Mutating a nanobody against an HPt domain-containing protein

The target, an HPt domain-containing protein from Pseudomonadota: MIDWKRVEELRTEIGSDGFAEVADMFLEEAEVAVLALTNATRADEVEAQLHSLKGSALNLGLTDLAGICQAGERLAAAGSSIDPTGIATIYQASRARLLAGIATGSAA

The starting nanobody: QVQLVESGGGLVRTGGSLRLSCAASGSINRFSIYKWYRQAPGLQREWIATIFPRRTATYASSVEGRFTGSRENEETVYLYLNNLEPEDTAVYYCEVVDLRPRESYWGQGTQVTVSS

Computed backbone of the complex, before any changes:
Amino acid sequence: MIDWKRVEELRTEIGSDGFAEVADMFLEEAEVAVLALTNATRADEVEAQLHSLKGSALNLGLTDLAGICQAGERLAAAGSSIDPTGIATIYQASRARLLAGIATGSAA
Amino acid sequence: QVQLVESGGGLVRTGGSLRLSCAASGSINRFSIYKWYRQAPGLQREWIATIFPRRTATYASSVEGRFTGSRENEETVYLYLNNLEPEDTAVYYCEVVDLRPRESYWGQGTQVTVSS
Repeated sequence: MIDWKRVEELRTEIGSDGFAEVADMFLEEAEVAVLALTNATRADEVEAQLHSLKGSALNLGLTDLAGICQAGERLAAAGSSIDPTGIATIYQASRARLLAGIATGSAA
Repeated sequence: QVQLVESGGGLVRTGGSLRLSCAASGSINRFSIYKWYRQAPGLQREWIATIFPRRTATYASSVEGRFTGSRENEETVYLYLNNLEPEDTAVYYCEVVDLRPRESYWGQGTQVTVSS
């Protein structure tokens, strides 16, 4: 699920001409966080990466990704293990859907 | 916590050129977007250029082709003003828009005066 109202708010705030560039930068940050999450071994490191990924997801309106990151943050804070592969799968699906929407101009 | 300082303004003849600088002090992240505005006496502030994090720049139609924005790094941007006309006389302002968190900061402005 993508919050297209949030996507439109971001596009309006930064200017439509540069929106795709800024969206790509948030996606790059998210991808770095996903990779770091798959390599993380300490709970504080896992929690930090999930917090960062949640922030990027919220900026881009990626509500499914933000939700799983928030749940993972709670698990990491409680000392429980998380599933980095599941989060990566949701990230890739969210990225594909966002980019398809930007390419067609269907931000609504 | 973030301070912006514009510089490079001055008096120049019609057809002349200037380079304006906008320098940020404090923490600026790689998502920051810089915008240039100007305000002529008695008029509202006018957007004139946006410089995106990957150095793409966009311009208002009134300055396109004459003004060029560039970004040296996350803390420093320039605005090159070419073929200046008396109508370009204004105080020029820099804004940085941070997207994480979403905040904006403004400089004090630098005066550009174009004499005929």

The site was a mostly helical surface of the target, where hydrophobic Leu10, Ile14, Val22, Met25 and Phe26 lay among acidic residues including Glu13, Asp17, Glu21, Glu28 and Glu29. Numbering runs sequentially along each chain, with no antibody scheme. All structures and effects here came from computation, and none was confirmed by experiment. Each mutant was made from the best nanobody so far, called the template, and compared with it.

The first mutant was Thr58Asn in CDR2, where the threonine rested against target Asp17. Predicted binding was essentially unchanged, so the starting design remained the template. Asparagine leaned on the same aspartate, and nanobody Val97 came against target Glu13. One small polar residue apparently served about as well as the other.

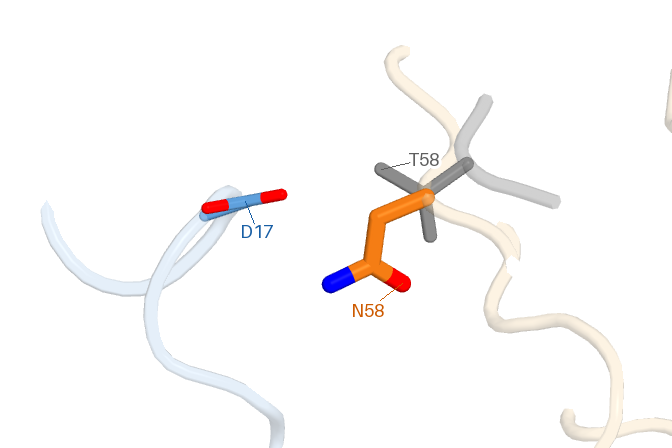
Thr58Asn beside Asp17, with the old side chain in gray, the new one in orange and target residues in blue. Throughout, dashed lines are the polar contacts of just the one model drawn; the text counts only contacts that most of the models share.

Pro101Arg changed a CDR3 residue that had no lasting contact with the target. The predicted effect was positive, and this became the template. The arginine found no steady partner either. Nanobody Leu99 reached target Val22, while nanobody Arg30 left target Met25 and nanobody Arg100 lost its contacts with target Phe26 and the Ser52 backbone. These shifts did not clearly explain the gain, though a freer loop or extra positive charge near an acidic surface may have contributed.

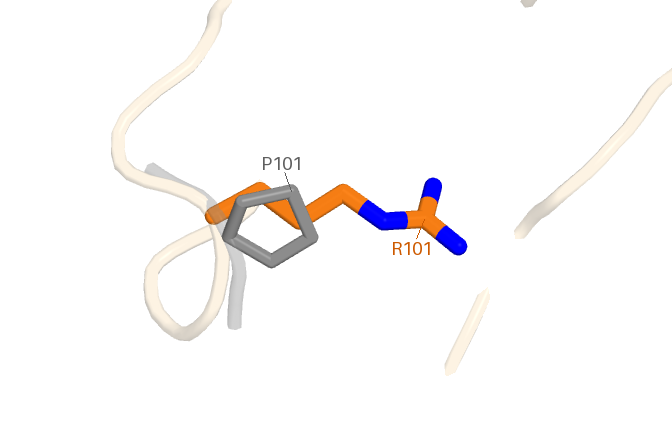
Pro101Arg, with no target residue near enough to be drawn.

Phe31Tyr added a hydroxyl to a CDR1 ring that lay against target Met25, Phe26 and Glu29. The modelled interaction got much weaker. No reliable binding arrangement emerged, leaving no new contacts to inspect. The ring probably occupied a snug, largely nonpolar spot with little tolerance for a polar tip.

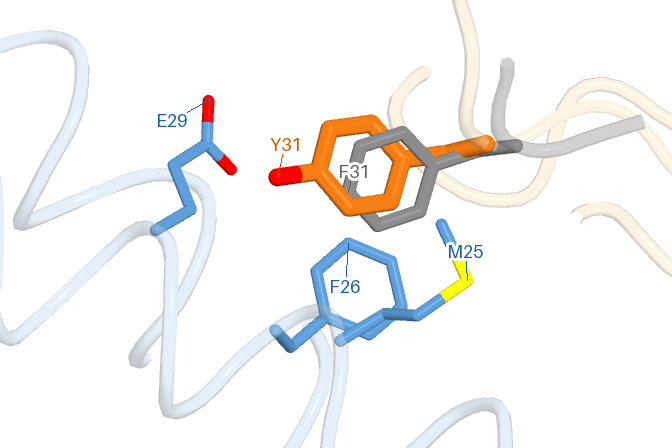
Phe31Tyr with target Met25, Phe26 and Glu29.

Arg100Asn, in CDR3, replaced an arginine that formed a salt bridge with target Glu29. It was predicted to impair binding. Asparagine hydrogen-bonded to target Asn59, nanobody Arg30 took over the bridge to Glu29, and nanobody Thr56 lost its hydrogen bond to target Glu21. The substitute bridge apparently did not make up for the original.

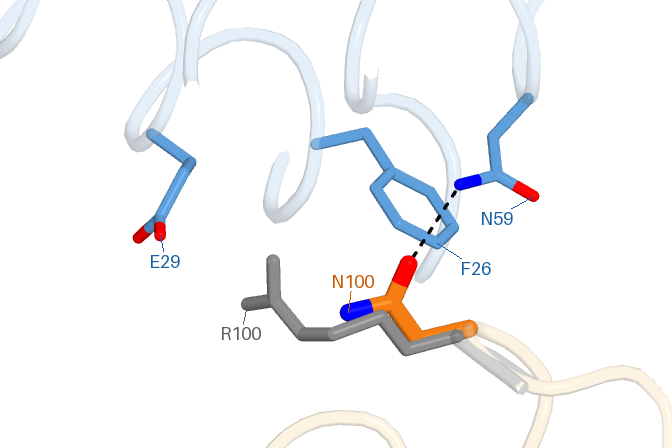
Arg100Asn with target Phe26, Glu29 and Asn59.

Arg100Ser put a smaller residue in place of that same partner of target Glu29. This mutation was expected to hurt. Serine touched target Phe26 and bonded through its backbone to target Asn59, while nanobody Arg30 again paired with Glu29. Both short, neutral replacements fell behind, suggesting that the reach and charge of arginine mattered here.

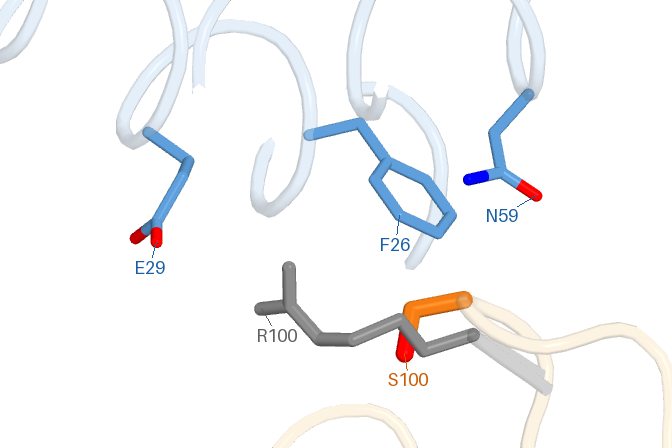
Arg100Ser with target Phe26, Glu29 and Asn59.

Phe31Lys exchanged the ring lying on target Met25, Phe26 and Glu29 for a flexible, charged chain. By the model, this mutant was far less likely to bind. It could not be placed with confidence, even though Glu29 offered an opposite charge nearby. Taken with the tyrosine result, this suggested a need for nonpolar packing at this position.

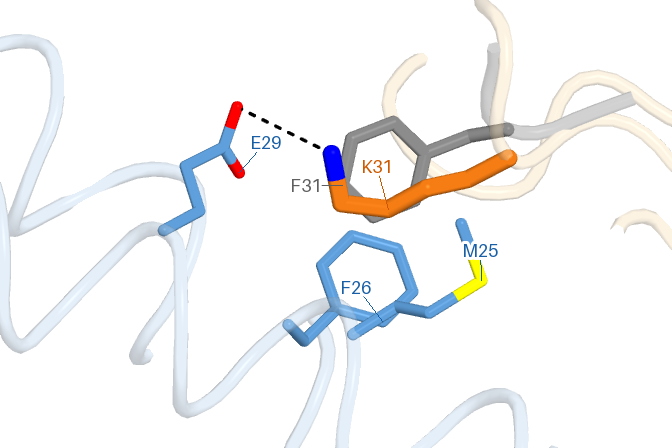
Phe31Lys with target Met25, Phe26 and Glu29.

Thr58Asn was then made on the template carrying Pro101Arg, where the threonine still touched target Asp17. The predicted effect was about neutral, and threonine stayed. This time asparagine hydrogen-bonded to Asp17 as well as resting on it. A hydrogen bond at a surface competes with water, which may be why it brought no clear benefit.

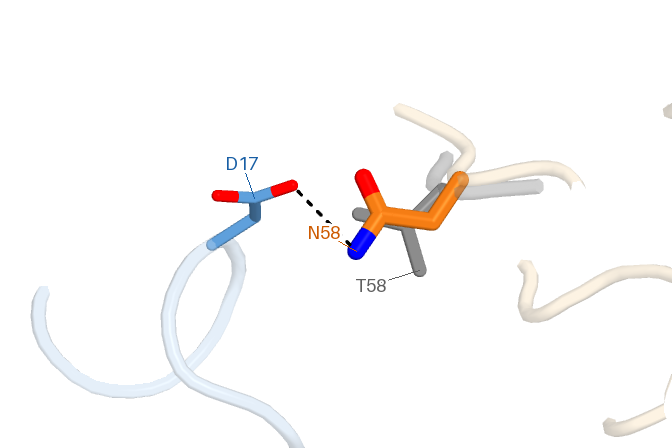
Thr58Asn beside target Asp17, in the Pro101Arg background.

Arg54Tyr altered a CDR2 residue that lay along target Glu21 and Met25, hydrogen-bonded to Glu21 through its backbone and formed a salt bridge with target Glu28. The predicted effect was strongly negative. The model settled on no trustworthy complex. A neutral ring cannot form that bridge, and it may also have fitted poorly among the acidic side chains.

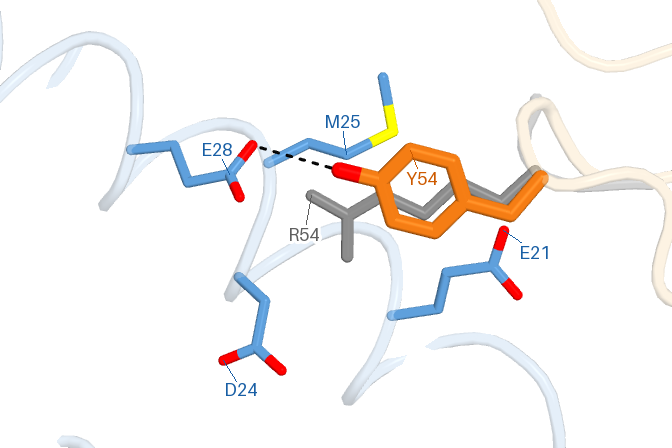
Arg54Tyr with target Glu21, Asp24, Met25 and Glu28.

Pro53Asn changed the neighbouring CDR2 proline, which sat against target Met25. It was predicted to impair binding severely, and no dependable placement was found. Proline offers a nonpolar ring and restricts the backbone, so asparagine may have cost both the packing and the loop shape that positioned nanobody Arg54.

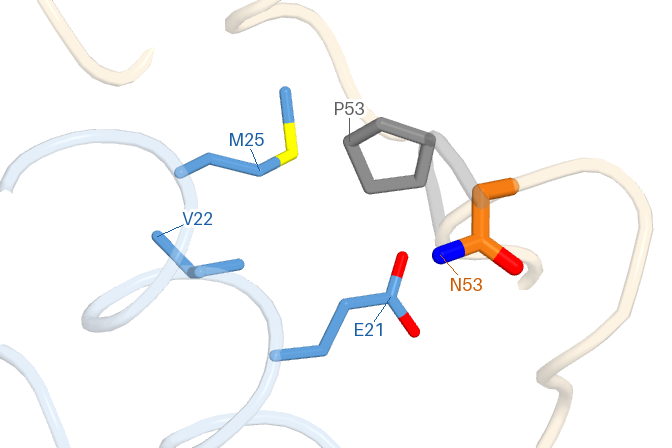
Pro53Asn overlaid on the template's pose, with target Glu21, Val22 and Met25.

Arg54Phe put a purely hydrophobic ring in place of the arginine that engaged target Glu21, Met25 and Glu28. The modelled interaction became far weaker, with no convincing complex. Since rings with and without a hydroxyl fared alike, the likelier cause was loss of the flexible, positively charged chain.

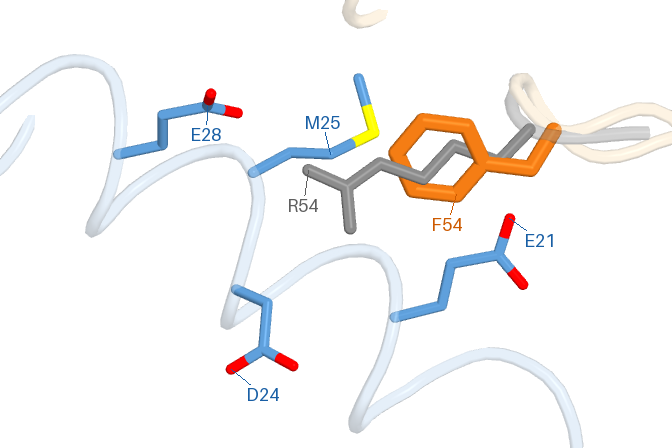
Arg54Phe with target Glu21, Asp24, Met25 and Glu28.

Thr56Tyr enlarged a CDR2 residue that hydrogen-bonded to target Glu21. The model rated this mutant less likely to bind. Tyrosine lay against target Asp17 and Gly18 instead, and the bond to Glu21 was gone. Resting a large ring on this polar loop seemed a poor trade for it.

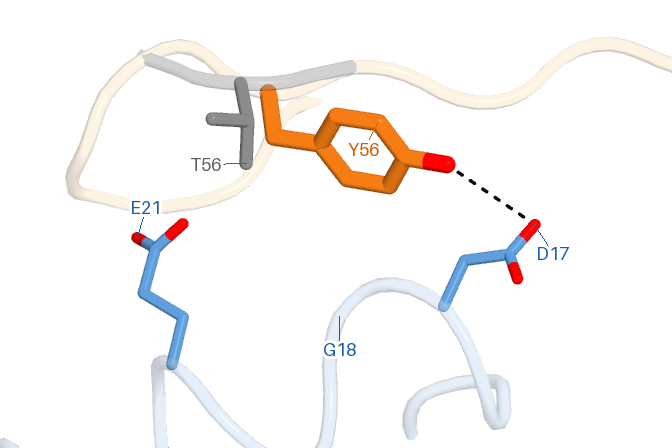
Thr56Tyr with target Asp17, Gly18 and Glu21.

Phe52Leu trimmed a CDR2 side chain that touched target Ile14 and Gly18. It was predicted to improve binding and joined Pro101Arg in the template. Leucine kept only the Gly18 contact, and nanobody Thr58 moved off target Asp17. Nanobody Lys35 gained a salt bridge with target Glu13, although nanobody Glu95 also came near that like charge. The smaller residue may have let the surfaces settle together more comfortably.

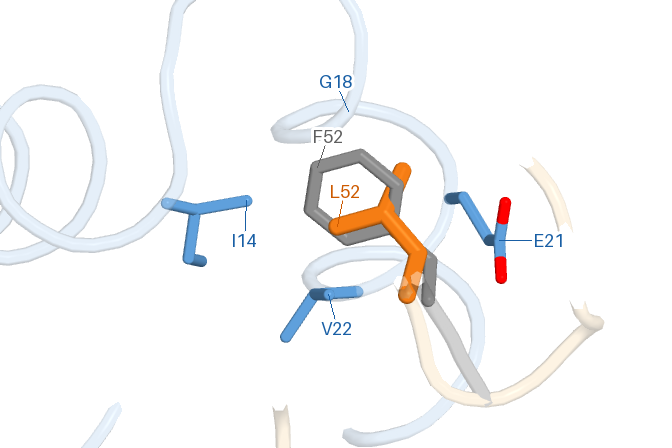
Phe52Leu with target Ile14, Gly18, Glu21 and Val22.

Ile33Leu rearranged the branching of a CDR1 side chain lying against target Ile14. Modelled binding hardly moved, so isoleucine was retained. Leucine made the same contact, as seems reasonable for an aliphatic residue of equal size.

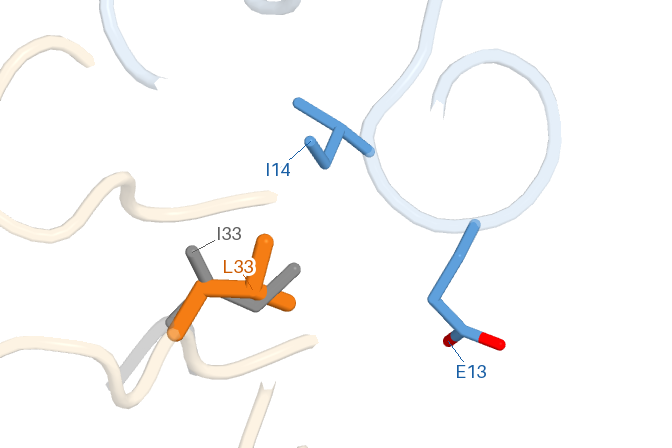
Ile33Leu with target Glu13 and Ile14.

Ile33Phe placed an aromatic ring at that same contact with target Ile14. The predicted effect was negative. Phenylalanine touched target Glu13 as well as Ile14, but the wider contact did not help. With leucine tolerated, the ring was probably too bulky or too rigid for the space.

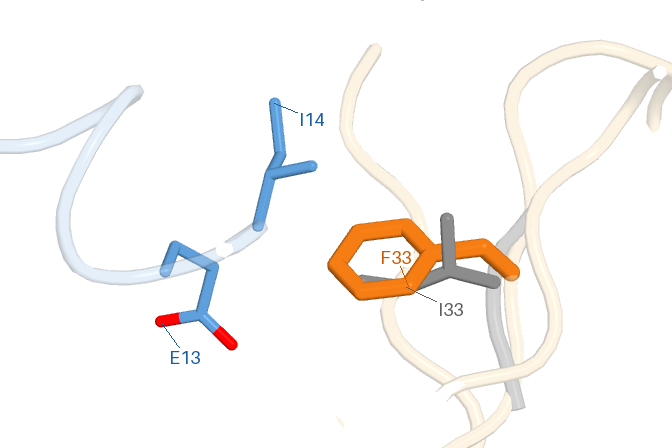
Ile33Phe with target Glu13 and Ile14.

Leu99Pro changed the CDR3 residue nestled against target Ile14, Val22 and Phe26. The modelled interaction got stronger, and the mutation was carried forward. Proline kept those partners, nanobody Ile33 reached target Val22, and nanobody Thr50 hydrogen-bonded to target Asp17. Nanobody Lys35 gave up its bonds to target Glu13 for the backbone of Ile14, and nanobody Arg54 lost touch with target Met25. Proline plausibly stiffened the loop while still covering the hydrophobic patch.

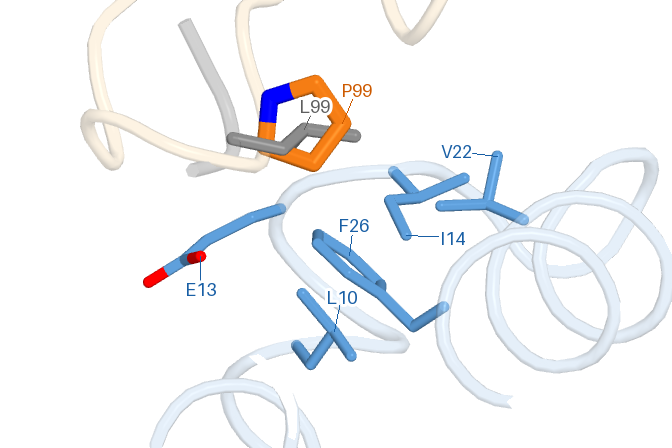
Leu99Pro with target Leu10, Glu13, Ile14, Val22 and Phe26.

Lys35Tyr replaced the CDR1 lysine that now hydrogen-bonded to the backbone of target Ile14. This was expected to hurt badly. The nanobody adopted a different pose, with tyrosine against target Phe26 and hydrogen-bonded to target Glu29. Those contacts belonged to a rearranged complex, suggesting that the ring could not stand in for lysine in the original one.

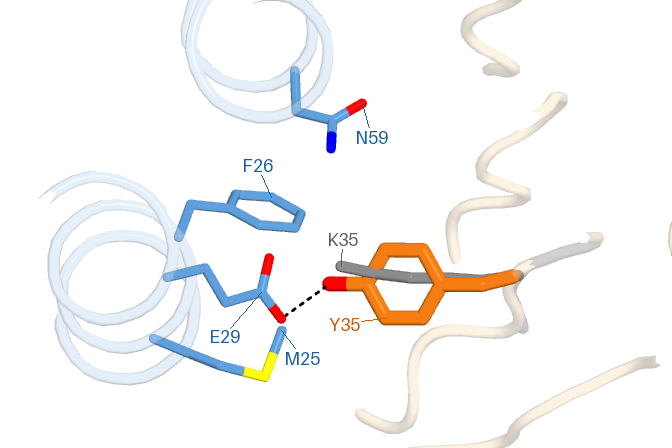
Lys35Tyr with the template overlaid on the mutant's pose, showing target Met25, Phe26, Glu29 and Asn59.

The best design overall was Phe52Leu/Leu99Pro/Pro101Arg. It had a confidently modelled interface and was predicted to bind far better than the starting nanobody.

Its sequence: QVQLVESGGGLVRTGGSLRLSCAASGSINRFSIYKWYRQAPGLQREWIATILPRRTATYASSVEGRFTGSRENEETVYLYLNNLEPEDTAVYYCEVVDPRRRESYWGQGTQVTVSS

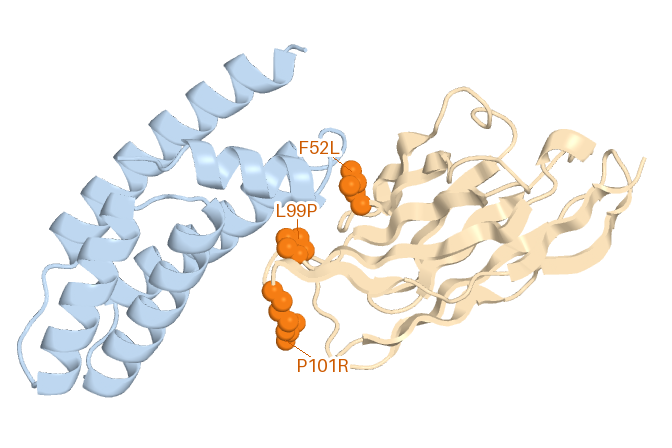
The whole final complex, with the target in pale blue, the nanobody in pale orange and the mutated side chains as orange spheres.

For this target, the predictions favored a closely fitted nonpolar centre. Nanobody Phe31 and Pro53 covered target Met25, while nanobody Ile33 and Pro99 covered target Ile14 and Val22, with Phe31 and Pro99 sharing target Phe26. Nanobody position 33 accepted either isoleucine or leucine, and position 52 did better with leucine than phenylalanine over target Gly18.

Around that centre, the predictions favored long, positive side chains. Nanobody Arg54 paired with target Asp24 and Glu28, nanobody Arg100 paired with target Glu29, and nanobody Lys35 reached the target backbone at Ile14. Nanobody Arg102 bridged to target Glu9 and Glu13 despite the nearby target Arg6, but was never varied. Arginine was also preferred to proline at nanobody position 101, without a direct contact. Small polar residues suited the edge by target Asp17, where nanobody Thr50 and Thr58 ended up hydrogen-bonded.

The things to avoid on the nanobody, by the model, were polar replacements at 31 and 53, short neutral residues at 100, and aromatic rings at 33, 35, 54 and 56.